A minibinder for a putative pterin-4-alpha-carbinolamine dehydratase

The target is a putative pterin-4-alpha-carbinolamine dehydratase, or possibly one domain of it. The binding site consists of a strand, the helix beside it and the adjoining loops. No binding experiments stand behind this account: every structure and every outcome is computed.

Target sequence: MRCIVPEWVMAQLLTDGEIDSALSELPGWRRAGASLVRTIEAPTFVDAIALVDKVAEAAEEADHHPDIDIRWRKVTYSLCTHSAGGITESDPEMARRIDRLAQSQGL

Starting binder, 74 residues: GARIRITPPRKDFEEYFGVSLVRTVTFPYRLGDREAEVTIELDEEDDTVEIELPFLPGFTMAALRRAIRRALNQ

Modelled complex:
């Protein structure tokens, strides 16, 4: 192995400007402290569950999981990179995946 | 780690999960080779239920429903 030895590398926090730029392309998402948050209301609880299951599948594929708060038909997704203590590029990436999944389901 | 929280009215909880809840319960929830503790809290004043668990790999609402039915219908 070459002498280039990266020390322990953590995911990089986005600056406030980078977060604002990402949010300009993520309608419905907002910043809440150290997280990106969106609430999606489905027509029925069954529709809400279907989306949650698809988001769970995407989160596993990306190895990046939102907090999910299910209040009947209203589901709130909260994204944060806990190991970095804030918002990294993984967070808006997952937000875009959630948005695409919601749109594919008519939400 | 990431968490999943579900807060329905008691009657909607009982209808969807097909169980009766008369008190707060805690039970082991196993999914694949992972295990966690799930607590189902009953708020008698508001007649609501709160379920909270870590977001385990392979999670689906169907898997959670099966686990809750197994734990409460024993």
């Amino acid at each position: 192995m070459r002498c280039i030895v990266p020390e322990w590398v953590m995911a990089q926090l986005l600056t406030d400007g980078e977060i604002d730029s990402a949010l300009s392309e993520l309608p419905g998402w907002r910043r809440a402290g150290a997280s990106l948050v969106r609430t999606i209301e489905a027509p029925t609880f069954v529709d809400a569950i279907a989306l949650v299951d698809k988001v769970a599948e995407a989160a596993e594929e990306a190895d990046h999981h939102p907090d999910i708060d299910i209040r009947w038909r209203k589901v709130t997704y909260s994204l944060c990179t806990h190991s970095a203590g804030g918002i990294t590029e993984s967070d808006p990436e997952m937000a875009r995946r959630i948005d695409r999944l919601a749109q594919s389901q008519g939400l | 780690g990431a968490r999943i929280r579900i807060t329905p009215p008691r009657k909607d909880f009982e209808e969807y999960f097909g169980v009766s809840l008369v008190r707060t319960v805690t039970f082991p929830y196993r999914l694949g080779d992972r295990e966690a503790e799930v607590t189902i809290e009953l708020d008698e004043e508001d007649d609501t239920v709160e379920i909270e668990l870590p977001f385990l790999p392979g999670f689906t609402m169907a898997a959670l429903r099966r686990a809750i039915r197994r734990a409460l219908n024993q």

The target's strand runs from D67 to R71, flanked by loop residues H65, P66 and W72, and its helix presents F45, I49, V52, D53 and A56. The binder's first strand pairs with the target's through backbone hydrogen bonds from R3, R5 and T7. Binder Y16 rests on target F45 and I49, binder M61 meets target I49 and D53, and binder F55 lies over the region around target H65. Each mutant is built on the running best and compared with it.

The first mutant combines R3K in the binder's first strand with Y16E in its first helix, and the modelled interface deteriorates sharply. Lysine keeps the backbone hydrogen bonds to target D67 and I68. Glutamate still touches target F45 but loses I49, and binder F55 slips off target P66. A charged group is probably a poor replacement for a ring on this hydrophobic patch, though R3K may share the blame.

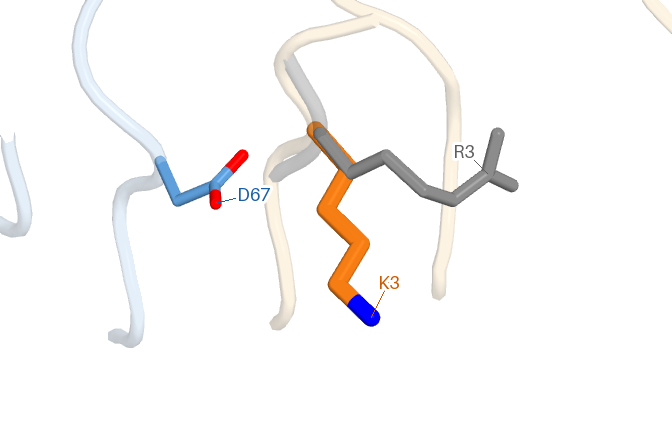
R3K beside target D67, with the old side chain in gray, the new one in orange and target residues in blue. Dashes in these pictures mark polar contacts in a single prediction; the discussion ignores those that don't recur across predictions.

R5F with Y16H is disfavored by the calculation. Phenylalanine preserves the strand pairing and the packing on target D69, and it removes a positive charge near target R71. Any relief of repulsion is evidently not enough. Histidine, smaller and more polar than tyrosine, holds target F45 but falls short of I49.

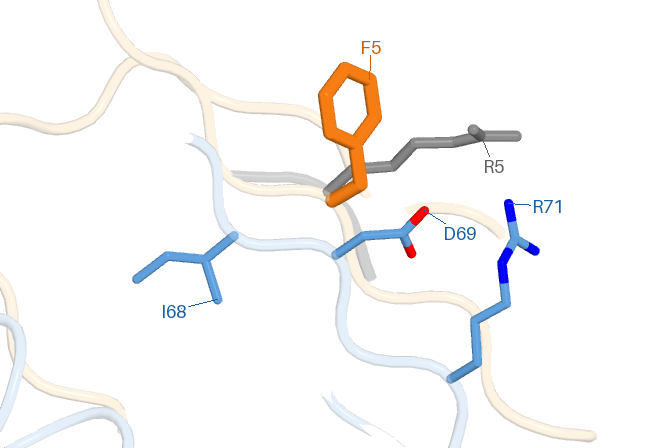
R5F with target I68, D69 and R71.

Two neighboring strand substitutions, I4S and R5S, have a strongly negative predicted effect. The model cannot place this mutant reliably, so its contacts are unknown. Binder I4 only grazes target I68 and I70, while R5 pairs with both. Two small polar residues may weaken the strand and its hydrophobic face together.

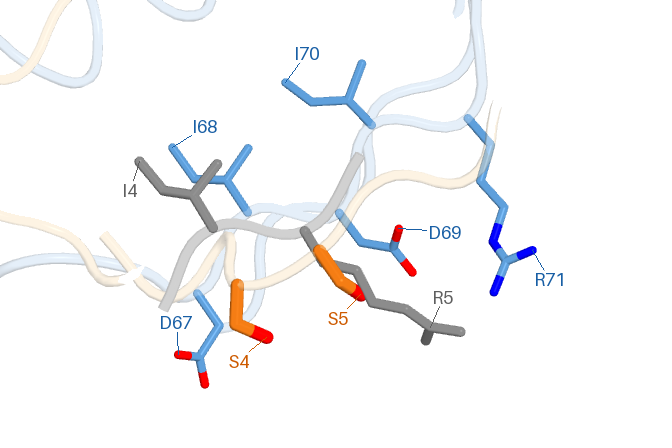
I4S and R5S, laid onto the earlier design's pose, with target D67 through R71.

The mutant carrying I6V and Y16V comes out far behind in the prediction. Valine at strand position 6 still packs on target I70, but valine at 16 reaches only F45. Binder I4 gains contact with target I68, while binder P8 leaves target W72. The recurring loss of target I49 suggests that position 16 needs a long reach.

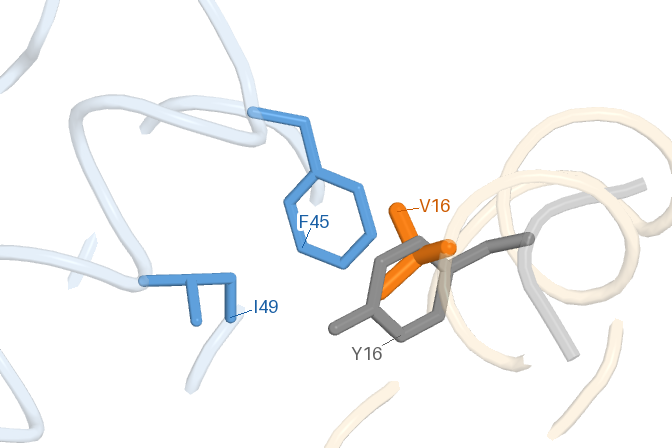
Y16V with target F45 and I49.

With R3K and I4L, the modelled interface deteriorates. Leucine turns a glancing contact into packing on target I68 and I70, and lysine retains the backbone bonds. Binder P9 and M61 gain packing on target W72 and D53, respectively, while binder F55 again loses target P66. These mostly added contacts do not explain the decline.

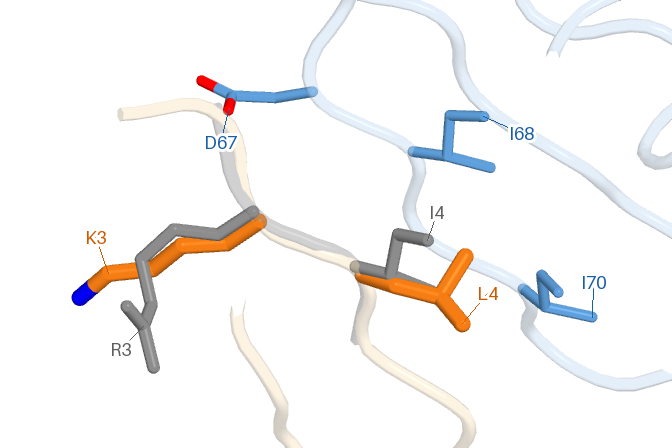
R3K and I4L with target D67, I68 and I70.

The calculation strongly disfavors the loop substitutions A2I and F55L. Isoleucine gives up alanine's contact with target H65 and merely brushes D67. Leucine keeps target A56 and H65 but loses P66 and I68. Binder R3 also rearranges, trading its backbone bond to target D67 for a salt bridge and a bond to the H65 backbone. The bulkier residue at position 2 may unsettle this end of the strand.

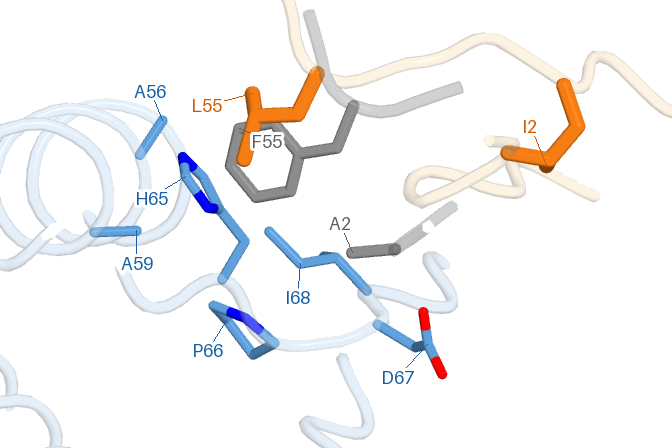
A2I and F55L with target A56, A59 and H65 through I68.

T7Y with L42Y leaves the prediction essentially unchanged, and neither is retained. Tyrosine at 7 keeps the backbone bond to target I70 and lies across D69 and R71, while binder R5 loses its packing on D69, so one contact may simply replace another. Position 42, in the binder's third strand, makes no lasting contact before or after.

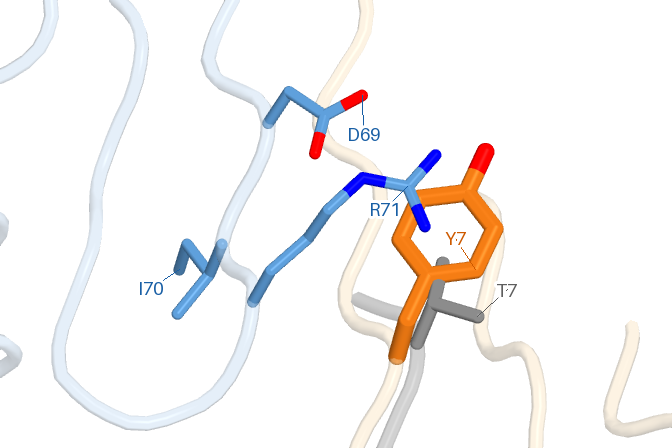
T7Y with target D69, I70 and R71.

For F59Y with M61D, the predicted effect is strongly negative, and no dependable pose emerges. In the running best, loop residue F59 skims target V52 and A56, and M61, in the second helix, packs on target I49 and makes a backbone hydrogen bond to D53. Aspartate would bring a negative charge close to that acid and remove hydrophobic cover, a plausible cause that cannot be separated from F59Y.

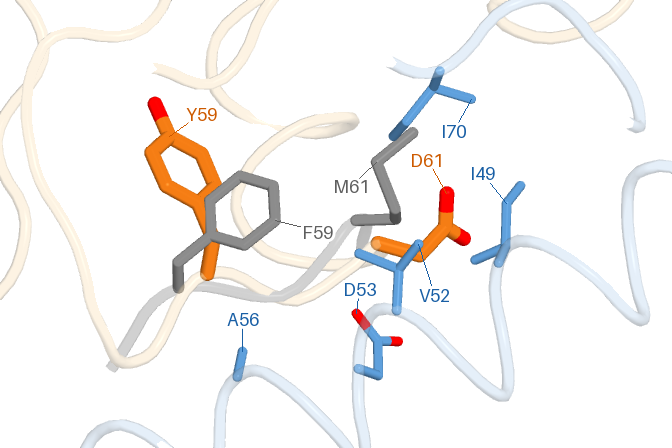
F59Y and M61D, laid onto the earlier design's pose, with target I49, V52, D53, A56 and I70.

F55L returns alongside M61F, and the modelled interface improves. Phenylalanine at 61 keeps the backbone bond to target D53 and extends the packing from I49 to V52, D53 and I70, so its ring spans the target's helix and strand. Leucine at 55 touches only target H65. Binder I4 gains target I68, and binder P8 loses target W72. The ring is the likelier source of the benefit, though it is not tested alone. Both substitutions enter the running best.

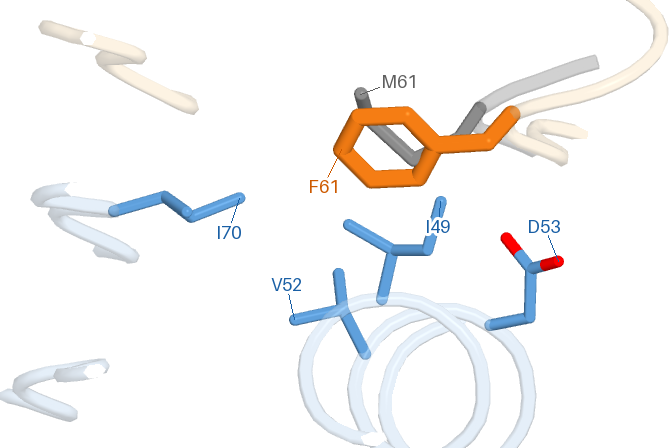
M61F with target I49, V52, D53 and I70.

R3G with I4L falls far behind in the prediction. Glycine makes the same backbone bonds as arginine, leucine packs on target I68 and I70 as isoleucine now does, and binder R5 gains a salt bridge to target D69. The contacts offer no reason for the drop, but glycine's flexibility could make the strand costlier to order.

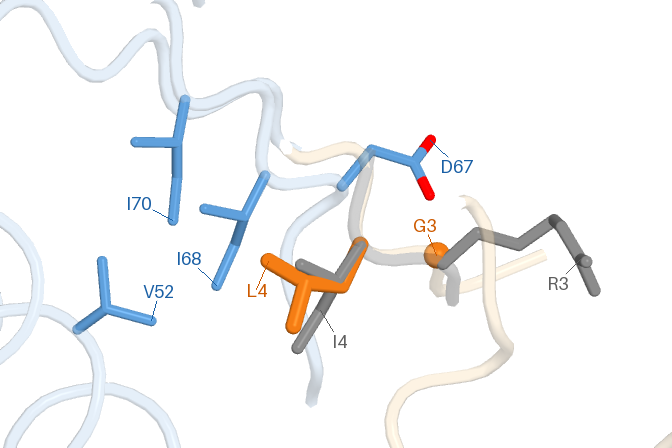
R3G and I4L with target V52, D67, I68 and I70.

The pair F59V and F61I is heavily disfavored by the calculation, which finds no trustworthy placement for it. Both substitutions exchange a ring for a smaller, branched side chain. Binder F61 is extensively packed against the target, whereas F59 only brushes target D53 and A56, though it might support the binder's own fold.

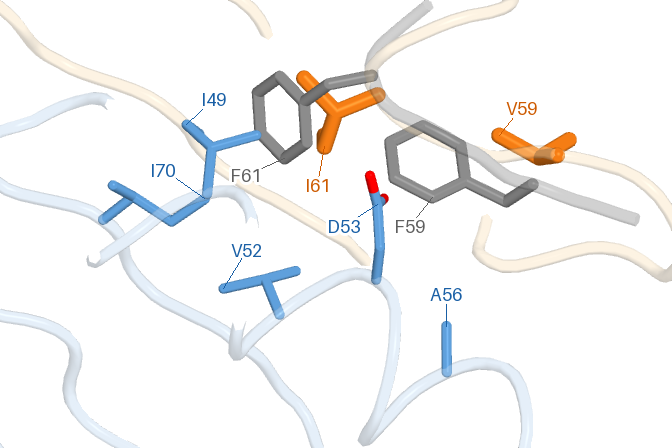
F59V and F61I, laid onto the earlier design's pose, with target I49, V52, D53, A56 and I70.

The predicted effect of R5G with Y16W is negative. Tryptophan covers both target F45 and I49, as tyrosine does. Glycine keeps the strand pairing but loses the packing on target D69. That loss and a more flexible strand could account for the result, although a cost from the larger ring cannot be excluded.

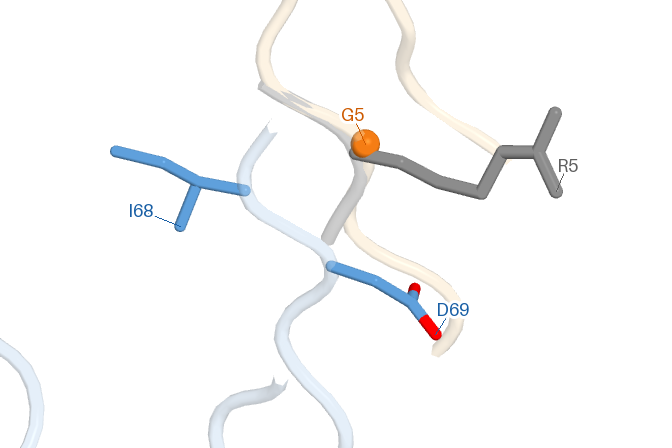
R5G with target I68 and D69.

Under T60H and F61V, the modelled interface deteriorates greatly. Histidine, in the loop before the second helix, adds a hydrogen bond and packing with target D53, which threonine hardly reaches. Valine keeps target I49 and D53 but loses V52 and I70. The new polar contact apparently cannot make up for lost hydrophobic packing.

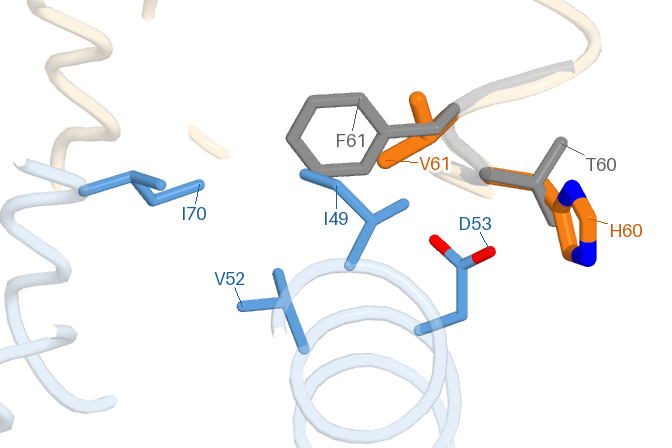
T60H and F61V with target I49, V52, D53 and I70.

I6W with F61I also comes out far behind in the prediction. Tryptophan adds target F45 to the existing contact with I70, but binder Y16 loses target I49, and binder R5 trades packing on target D69 for a salt bridge. Isoleucine at 61, like valine, misses target V52 and I70, suggesting that hydrophobicity without the ring's reach is insufficient.

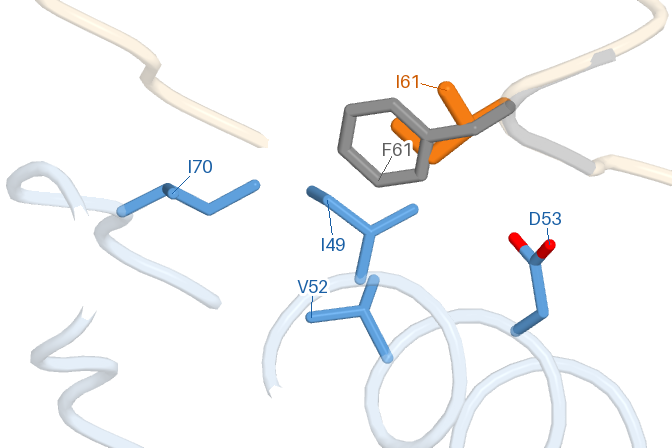
F61I with target I49, V52, D53 and I70.

I4L with P9S is favored by the calculation, and both substitutions join the running best. Leucine packs on the same target residues as isoleucine, I68 and I70, and loop position 9 has no persistent contact either way, so the contacts leave the gain unexplained. Leucine may fit more snugly, or serine may relax the loop. Both earlier I4L mutants also replaced R3, which may be why they fell behind.

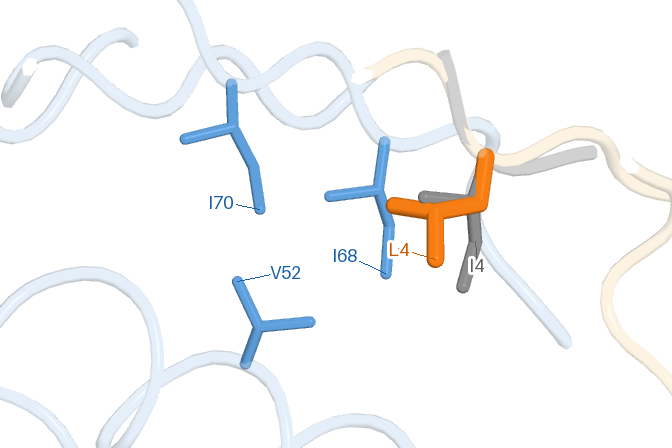
I4L with target V52, I68 and I70.

Combining T7Y with L55F has a negative predicted effect. Binder T7 now packs on target R71 and makes backbone bonds to I70 and W72; tyrosine adds packing on D69 but gives up the W72 bond. Phenylalanine at 55 adds target A56 and I68 to H65, while binder D12 loses its current contact with target F45. The shorter strand pairing may outweigh the extra packing.

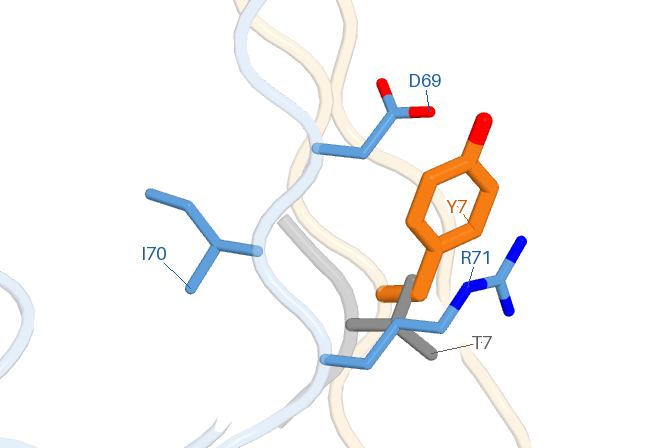
T7Y with target D69, I70 and R71.

V22P with L55F is likewise disfavored by the calculation. Loop position 22 stays out of steady contact with the target. Phenylalanine again spreads over target A56, H65 and I68, and binder T7 loses its packing on target R71. The repeated decline hints that leucine suits position 55 better in this background, although proline could strain the binder independently.

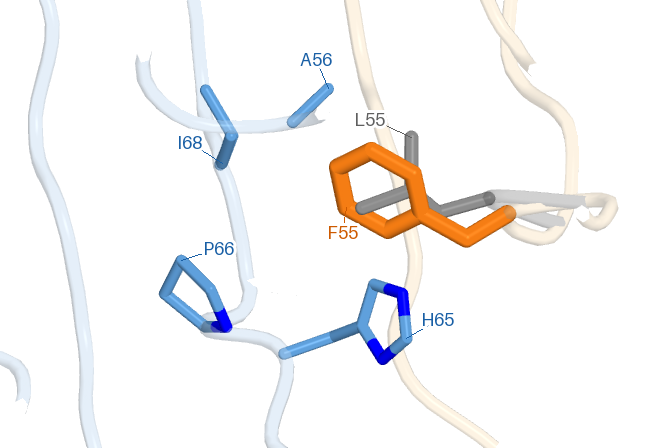
L55F with target A56, H65, P66 and I68.

With D12A and Y16H, both in the first helix, the modelled interface deteriorates severely. Position 12 shifts from target F45 to W72, and histidine once more misses target I49. Binder F61 picks up target F45, but binder I6 loses it, and binder T7 loses both its packing on target R71 and its bond to W72. The helix residues appear to help seat the neighboring strand.

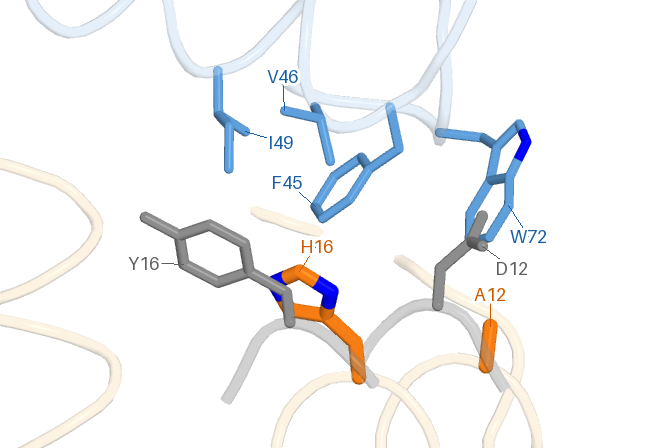
D12A and Y16H with target F45, V46, I49 and W72.

The best design overall carries I4L, P9S, F55L and M61F. It comes out far ahead of the starting binder in the prediction, and its interface is modelled with confidence.

Final sequence: GARLRITPSRKDFEEYFGVSLVRTVTFPYRLGDREAEVTIELDEEDDTVEIELPLLPGFTFAALRRAIRRALNQ

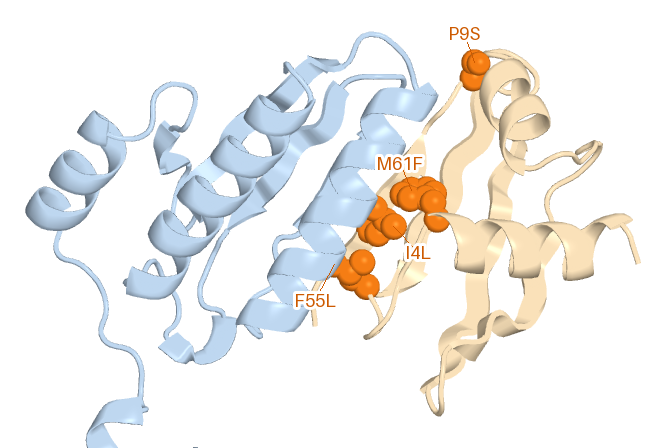
The final complex, with the target in pale blue, the binder in pale orange and side chains that differ from the start as orange spheres.

The predictions favor a binder that pairs its backbone with the target's strand from D67 to W72 and covers the hydrophobic surface between that strand and the helix. At binder position 61 they favor phenylalanine, which reaches target I49, V52 and I70 while its backbone bonds to D53. At position 16 they favor tyrosine, spanning target F45 and I49. Leucine at 4 and isoleucine at 6 supply aliphatic packing along the strand, with arginine retained at 3 and 5, threonine at 7, and alanine at 2 and leucine at 55 against target H65.

Because the substitutions come in pairs, each preference is an inference. The calculations argue against glycine or serine in the pairing strand, smaller or charged residues at 16, and aspartate, valine or isoleucine at 61. Added salt bridges and hydrogen bonds do not rescue the mutants that lose hydrophobic packing, so the predictions favor securing that packing first.